Biochemist: The target is a DUF3237 domain-containing protein from Oscillospiraceae: MTELIVTINVTTYDAYMFDSENSRVVMIPFSGVAEGNYFAGKTIADGIDTQITAGGSFTLSARYMLEGTDRSGEKCRLFIENNGTSLDNCVPKIYTDSKELAFLESARLTADVECVANGVVVRIYMHS

The starting nanobody, numbered sequentially along its chain, is: QVQLVESGGGLVQAGGSLRLSCAASGFTISTYYAWWYRQAPGKEREWVAAISRSGGRTWYADSVKGRFTISRDNAKNTVYLQMNSLKPEDTAVYYCNVKLYPIDDERYSYWGQGTQVTVSA

Folding the sequences together gives this model.
């Protein structure tokens, strides 16, 4: 069973990068607005997507903290770390101070990342 | 129809200058990051320069730093490479590449067909 937990509309800002014979490193600051049945909120500081191409492989890692409300209407924070090897192969990890959403910390999660003008749309799914 | 078309290549003597253009049609280049690559015969394609969506940040390979300048004019839907103090080792086909997100994923990327630059001794 697959359930959509949250959709995050991400606005990306200009990247920082270098490219060498051995590696490419890209850091992309971003902000985001989350919506969904479990949580709605927005980033409290810029997130960073760090992408590394080295040794014939590619990885991405995005880390960000959002503040918003859980289903009980209580104010809470989510910290999300999304790691992947492609936009279609991402595994997010969620940490939270919400008692209502604490089950997400041990949940089996995946994420889809869709590129759009000036950003991405991230959809996080729980699998049971 | 979506296209990127490079122009401005040609034959030039060592120490000379050329300006390459990469014009987009069928889409808006301002939402894309842009790169120049080059490929000499018998060699692998190599990165030359990159520019952010706004043009506010630029990056260069060590071999061209100080000699080449990447720029963009988003109102003209075009990216440029100003190449000064050209050397015979700069001889290559130059390719423009644009990416909606700086990731190696062909779904969000376009390539031009290339323009030849030849630098004579």
């Amino acid at each position: 069973m697959t359930e959509l937990i949250v959709t995050i509309n991400v606005t990306t800002y200009d990247a920082y990068m270098f490219d060498s014979e051995n590696s490419r490193v890209v850091m992309i600051p971003f902000s985001g607005v989350a919506e969904g049945n479990y949580f709605a909120g927005k980033t409290i500081a810029d997130g960073i997507d760090t992408q590394i191409t080295a040794g014939g492989s590619f990885t991405l890692s995005a880390r960000y903290m959002l503040e918003g409300t859980d289903r009980s209407g209580e104010k809470c924070r989510l910290f999300i770390e999304n790691n992947g090897t492609s936009l279609d192969n991402c595994v997010p990890k969620i940490y939270t101070d919400s008692k209502e959403l604490a089950f997400l910390e041990s949940a089996r999660l995946t994420a889809d990342v869709e590129c759009v003008a000036n950003g991405v749309v991230v959809r996080i799914y729980m699998h049971s | 129809q979506v296209q990127l078309v490079e122009s401005g290549g040609g034959l030039v003597q060592a120490g000379g200058s050329l300006r390459l253009s990469c014009a987009a049609s069928g889409f808006t280049i301002s939402t894309y990051y842009a790169w120049w690559y080059r490929q000499a015969p018998g060699k692998e394609r190599e990165w030359v320069a990159a520019i952010s969506r706004s043009g506010g940040r630029t990056w260069y390979a060590d071999s061209v730093k100080g000699r080449f300048t990447i720029s963009r004019d988003n109102a003209k839907n075009t990216v440029y490479l100003q190449m000064n103090s050209l050397k015979p080792e700069d001889t290559a086909v130059y390719y423009c590449n644009v990416k909606l997100y700086p990731i190696d994923d062909e779904r969000y990327s376009y390539w031009g067909q290339g323009t030849q630059v030849t630098v004579s001794a």

Structural biologist: The structures are predicted, and every verdict on binding is computed from them rather than measured.

Biochemist: Is the nanobody a stronger binder with lysine 99 to glutamine, in CDR3?

Structural biologist: Yes, it is predicted to be far stronger, and it becomes the reference. Lys99 sits near the target's Arg24, positive beside positive. Neutral Gln99 makes no lasting contact, so the gain probably comes from relieving repulsion. The binder's Arg53 also gains a hydrogen bond to target Asn118.

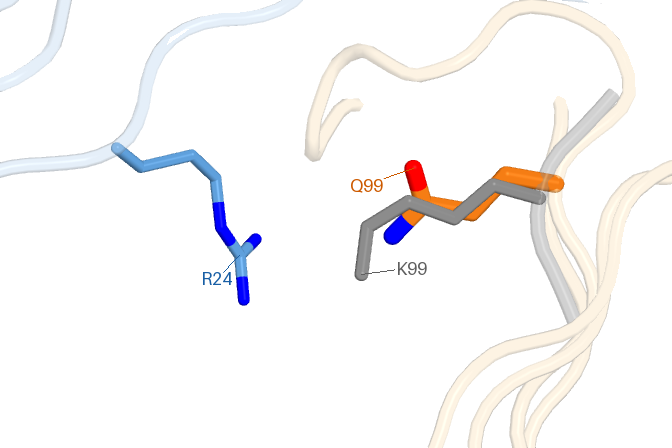
Lysine 99 to glutamine near Arg24, with the old side chain gray, the new one orange and target residues blue. These views use one predicted model apiece and draw its polar contacts as dashes; a bond that most other predictions lack is treated as absent in the text.

Biochemist: Is arginine 53 to glutamine, in CDR2, with proline 102 to tryptophan, in CDR3, likely to harm binding?

Structural biologist: Yes, likely very harmful. Arg53 hydrogen-bonds to the target's Thr12, Asp14 and Asn118 and forms a salt bridge with Asp14, whereas Gln53 only grazes Asn118. Trp102 adds target Ala15 and Met17 to proline's contacts with Val26 and Ile28. Losing arginine's network may outweigh that, or tryptophan may be too bulky.

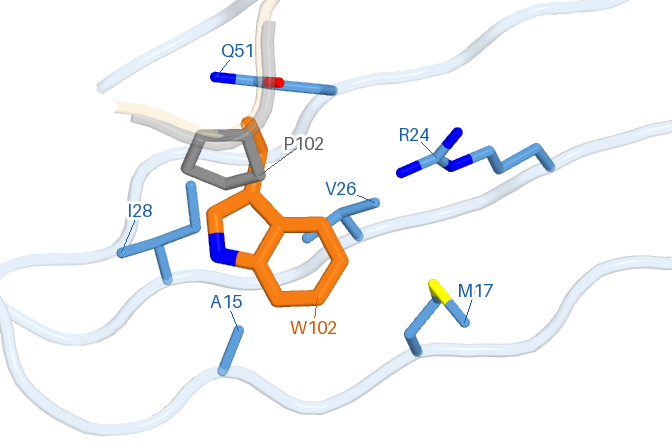
Proline 102 to tryptophan, with target Ala15, Met17, Val26 and Ile28.

Biochemist: Does threonine 31 to valine, in CDR1, with leucine 100 to aspartate, in CDR3, outperform the reference?

Structural biologist: No, it is predicted to underperform badly, and no reliable complex emerges. In the reference, Thr31 rests against target Ala117, and Leu100 against Cys115 and Val116. Putting a charge on that nonpolar patch is plausibly costly, though valine may contribute.

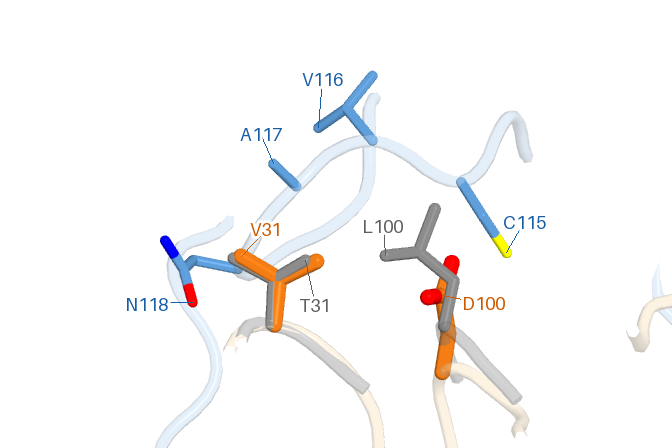
Leucine 100 to aspartate and threonine 31 to valine, overlaid on the reference pose by target Cys115, Val116 and Ala117.

Biochemist: Is aspartate 105 to asparagine with tyrosine 108 to methionine, both in CDR3, an upgrade?

Structural biologist: No, a steep predicted downgrade, with no dependable placement. Asp105 touches target Leu87 and lies near the negative Asp88, so neutralizing it looks harmless. Tyr108 covers target Leu87 and Cys115, and flexible methionine may replace its ring poorly, but neither substitution is seen alone.

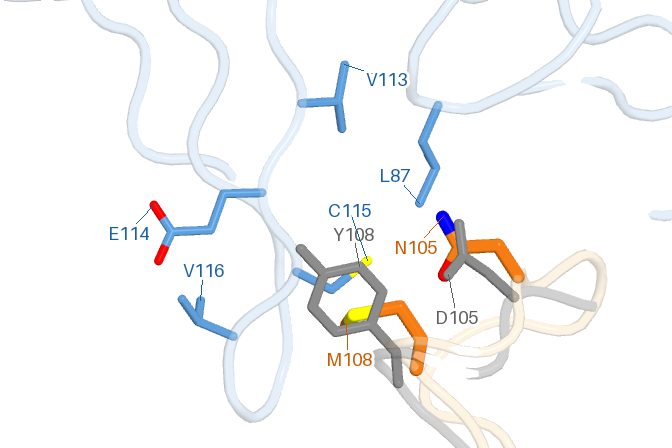
Tyrosine 108 to methionine and aspartate 105 to asparagine, overlaid on the reference pose by target Leu87 and Cys115.

Biochemist: Does serine 54 to tyrosine, in CDR2, with isoleucine 103 to glutamate, in CDR3, give a stronger binder?

Structural biologist: No, a far weaker one is predicted, and its position is uncertain. Ser54 hydrogen-bonds to target Asp14 through both backbone and side chain, an arrangement a large ring could disrupt. Ile103 lies against target Phe58 and Leu87, unwelcoming neighbours for a carboxylate.

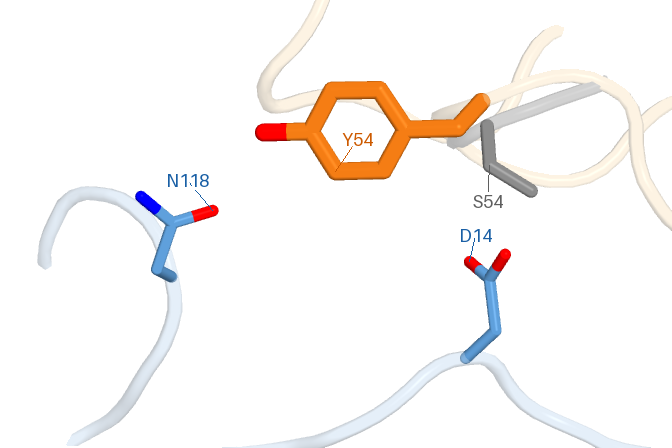
Serine 54 to tyrosine, overlaid on the reference pose by target Asp14 and Asn118.

Biochemist: Is proline 102 to methionine with glutamate 106 to aspartate, both in CDR3, likely to be harmful?

Structural biologist: No, likely beneficial, and both carry forward into the reference. Met102 keeps proline's contacts with target Val26 and Ile28 and extends to Ala15 and Met17, although the binder's Arg53 loses its bond to target Asn118. Neither residue at 106 engages the target consistently, so fuller hydrophobic packing is my tentative explanation.

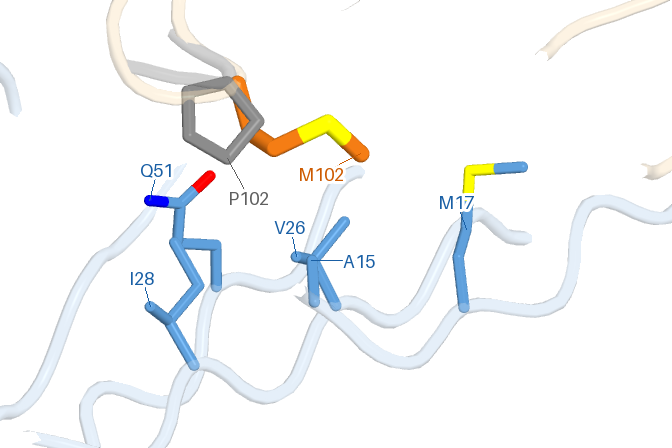
Proline 102 to methionine, with target Ala15, Met17, Val26 and Ile28.

Biochemist: Does serine 52 to glycine, in CDR2, with aspartate 104 to glutamate, in CDR3, outperform that reference?

Structural biologist: Yes, it outperforms in the prediction, and the reference takes on both. Ser52 hydrogen-bonds to target Asp14, which Gly52 scarcely reaches, and position 104 stays clear of the target either way. The binder's Thr31 gains target Asn118, while Met102 loses Met17. These contacts don't readily explain the improvement.

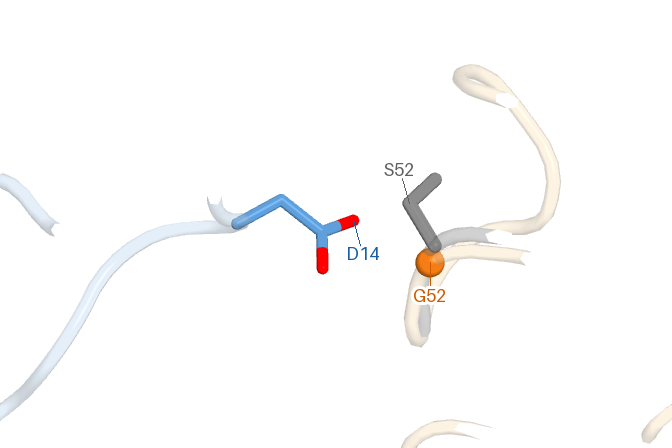
Serine 52 to glycine beside target Asp14.

Biochemist: Is methionine 102 back to proline, with aspartate 106 back to glutamate, an upgrade?

Structural biologist: No, a predicted downgrade. Pro102 holds target Val26 and Ile28 but gives up Ala15, and 106 still has no stable partner. That fits methionine's longer reach being useful.

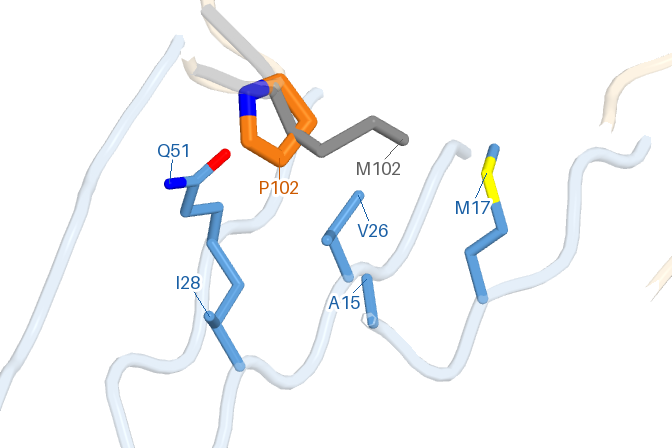
Methionine 102 to proline, with target Ala15, Val26 and Ile28.

Biochemist: Is a variant with tyrosine 33 to lysine, in CDR1, and tyrosine 101 to threonine, in CDR3, a stronger binder?

Structural biologist: No, it is modelled as much weaker, without a credible complex. Tyr33 lies against target Ala15 and hydrogen-bonds to its backbone. Tyr101 contacts target Thr12, Ile28, Cys115 and Val120 and hydrogen-bonds to Asp49. Tyrosine offers a broad ring with a polar tip, which neither replacement is likely to mimic.

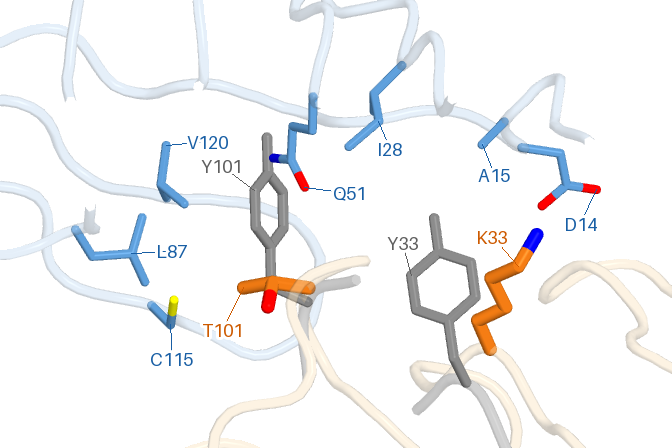
Tyrosine 101 to threonine and tyrosine 33 to lysine, with target Ala15, Ile28, Cys115 and Val120.

Biochemist: Is arginine 57 to lysine, in CDR2, with isoleucine 103 to valine likely to hurt binding?

Structural biologist: Yes, likely a great deal. Lys57 keeps arginine's hydrogen bonds to target Tyr16 and the Asp14 backbone, but loses the one to the Ala15 backbone. Shorter Val103 retains target Phe58 and Leu87 but misses Gln51. Either loss could matter, and new contacts from the binder's Tyr33 to target Tyr13 and Asp14 apparently don't compensate.

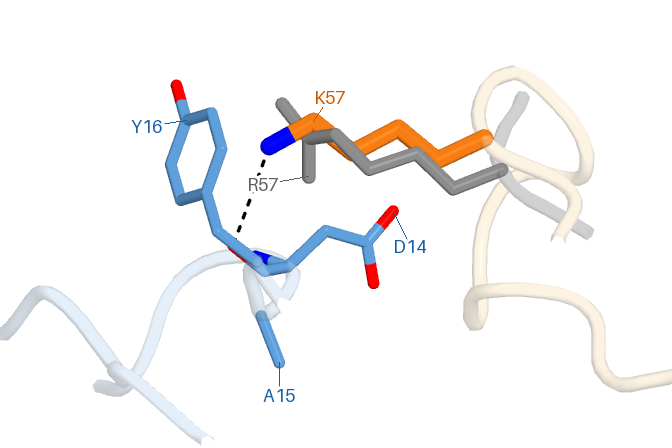
Arginine 57 to lysine, with target Asp14, Ala15 and Tyr16.

Biochemist: Does arginine 53 to asparagine with isoleucine 103 to glutamate outperform the reference?

Structural biologist: No, it is computed to fall far short, with no trustworthy pose. Asparagine lacks the charge for Arg53's salt bridge to target Asp14, and probably the reach for Thr12. Glutamate again puts charge where isoleucine meets target Phe58 and Leu87. Either could be responsible.

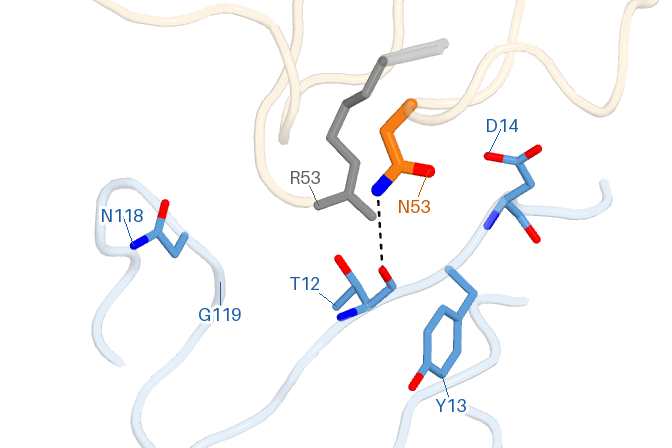
Arginine 53 to asparagine, with target Thr12 and Asp14.

Biochemist: Is isoleucine 103 to proline, on its own, an upgrade?

Structural biologist: No, a large predicted downgrade. Pro103 still touches target Gln51, Phe58 and Leu87, but contacts shift elsewhere. The binder's Tyr33 trades its bond to the target's Ala15 backbone for Tyr13, Arg57 loses its own bond to Ala15, and Trp59 leaves Tyr16. Proline's constrained backbone may alter how the whole nanobody sits.

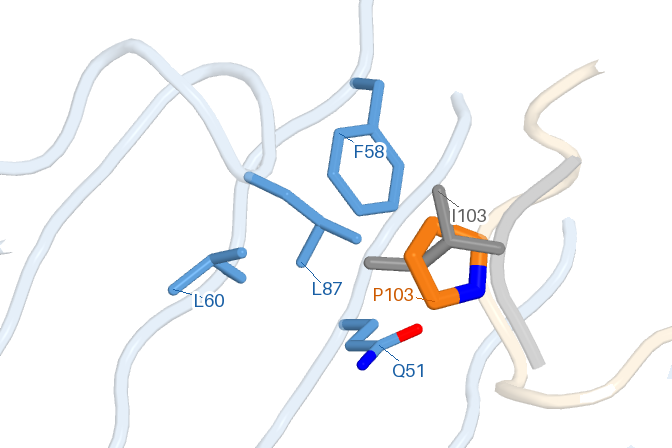
Isoleucine 103 to proline, with target Gln51, Phe58 and Leu87.

Biochemist: Does isoleucine 103 to glycine make a stronger binder?

Structural biologist: No, a far weaker one in the prediction, with no convincing placement. Glycine leaves no side chain for target Gln51, Phe58 and Leu87, and may loosen the loop. As a lone substitution, it shows that Ile103 itself matters to the modelled interface.

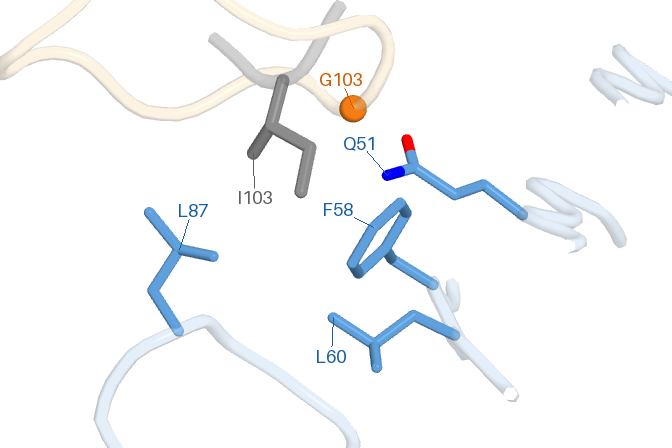
Isoleucine 103 to glycine, with target Gln51, Phe58 and Leu87.

Biochemist: Is threonine 31 to asparagine with glycine 52 to aspartate likely to be harmful?

Structural biologist: Yes, likely severely so. Asn31 keeps target Ala117 but loses Asn118. Asp52 presses a negative charge against target Asp14, where glycine leaves room. The binder's Ser54 loses its backbone bond to Asp14, and Tyr33 lets go of target Ala15. Repulsion is a plausible cause, though it isn't isolated.

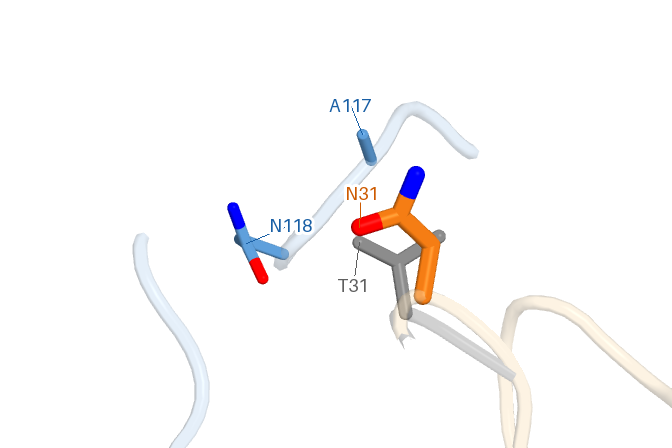
Threonine 31 to asparagine, with target Ala117 and Asn118.

Biochemist: Does glycine 52 back to serine, with methionine 102 back to proline, outperform the reference?

Structural biologist: No, it is expected to underperform by a wide margin. Ser52 regains its hydrogen bond to target Asp14, but Pro102 loses target Ala15 and the binder's Thr31 loses Asn118. The drop exceeds that of the earlier proline reversion, hinting that glycine helps, perhaps by leaving room around Asp14. The two variants also differ at 106, however.

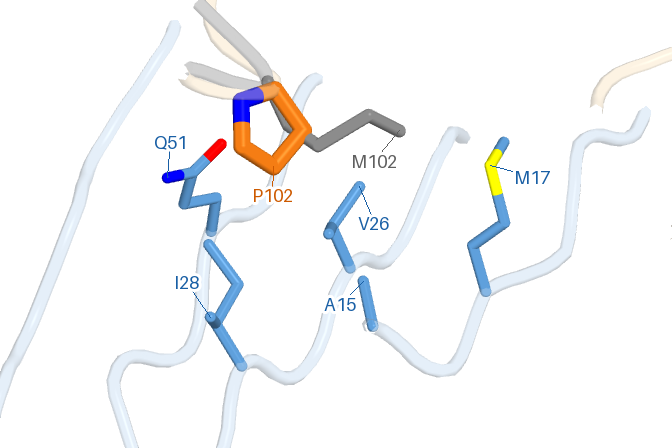
Methionine 102 to proline, near target Ala15, Val26 and Ile28.

Biochemist: Is threonine 31 to asparagine with methionine 102 to tyrosine an upgrade?

Structural biologist: No, a major predicted downgrade. Asn31 again loses target Asn118, while Tyr102 meets the same Ala15, Val26 and Ile28 as methionine. Despite some gains elsewhere, the binder's Arg53 loses its salt bridge to target Asp14, and Tyr33 loses Ala15. A rigid ring may fit poorly, but Tyr33 also slips in the other Asn31 variant, so asparagine is suspect too.

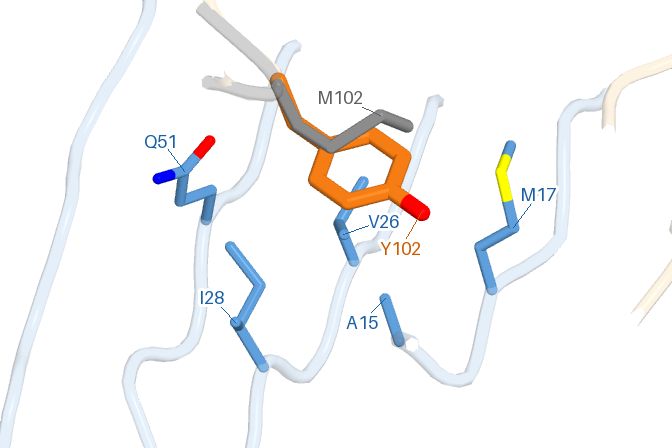
Methionine 102 to tyrosine, with target Ala15, Val26 and Ile28.

Biochemist: Does leucine 100 to methionine with tyrosine 108 to leucine bind more strongly?

Structural biologist: No, far more weakly by prediction, and the complex is unresolved. Leu100 lies against target Cys115 and Val116, and Tyr108 against Leu87 and Cys115. Both replacements are hydrophobic, so shape seems to matter here as well.

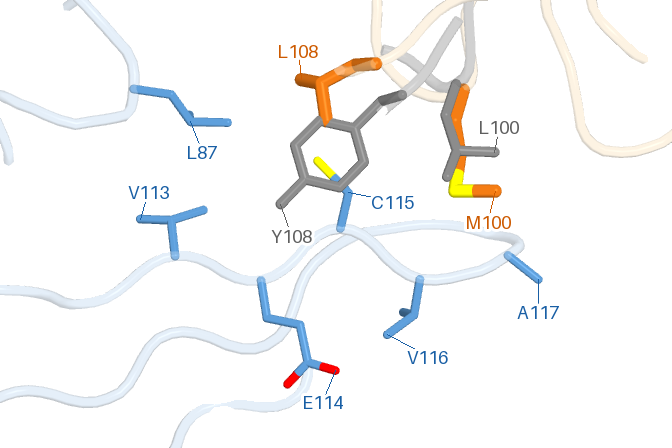
Tyrosine 108 to leucine and leucine 100 to methionine, with target Leu87, Cys115 and Val116.

Biochemist: Is arginine 57 to glycine with isoleucine 103 to valine likely to be harmful?

Structural biologist: Yes, likely very harmful. Gly57 abandons arginine's hydrogen bonds to target Asp14, Ala15 and Tyr16, Val103 again misses target Gln51, and the binder's Tyr33 loses Ala15. Both variants at 57 include valine, so arginine's own contribution remains uncertain.

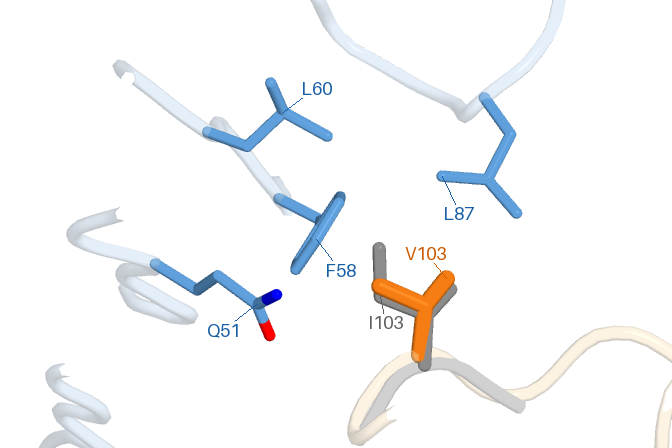
Isoleucine 103 to valine, with target Gln51, Phe58 and Leu87.

Biochemist: Which design comes out best overall?

Structural biologist: The reference carrying Gly52, Gln99, Met102, Glu104 and Asp106. It has a confidently modelled interface and is predicted to bind far better than the start: QVQLVESGGGLVQAGGSLRLSCAASGFTISTYYAWWYRQAPGKEREWVAAIGRSGGRTWYADSVKGRFTISRDNAKNTVYLQMNSLKPEDTAVYYCNVQLYMIEDDRYSYWGQGTQVTVSA

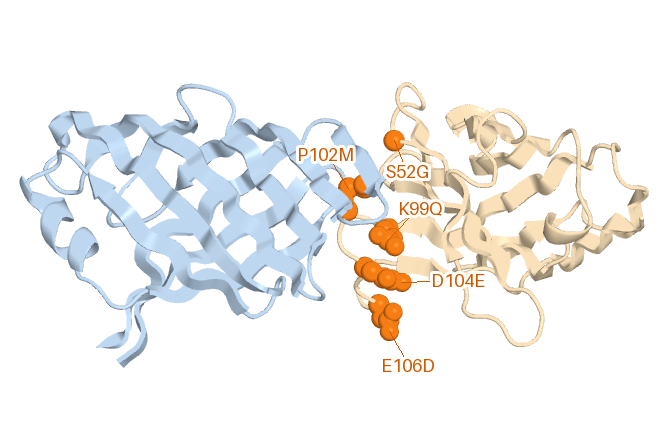
The final complex, with the target pale blue, the binder pale orange and side chains that differ from the start as orange spheres.

Biochemist: So what does this target want from a binder?

Structural biologist: The predictions favor well-fitted hydrophobic side chains in CDR3: Ile103 against target Phe58 and Leu87, flexible Met102 over Ala15, Val26 and Ile28, Leu100 and Tyr108 around Cys115, and Tyr101 reaching Asp49 with its hydroxyl.

Along the target's stretch from Thr12 to Tyr16, they favor hydrogen-bond donors, namely the binder's Tyr33, Arg53, Ser54 and Arg57, with glycine at 52 and Thr31 nearby. The binder's Trp35 and Trp59 against target Met17, and Arg107 paired with Asp88, also feature but are never varied.

Only neutral Gln99 and Ile103 are supported by lone substitutions, so the rest is inferred from pairs. The predictions argue against positive charge beside target Arg24, negative charge beside Asp14 or on the hydrophobic patches, aromatic rings at binder position 102, and shortening or rigidifying position 103.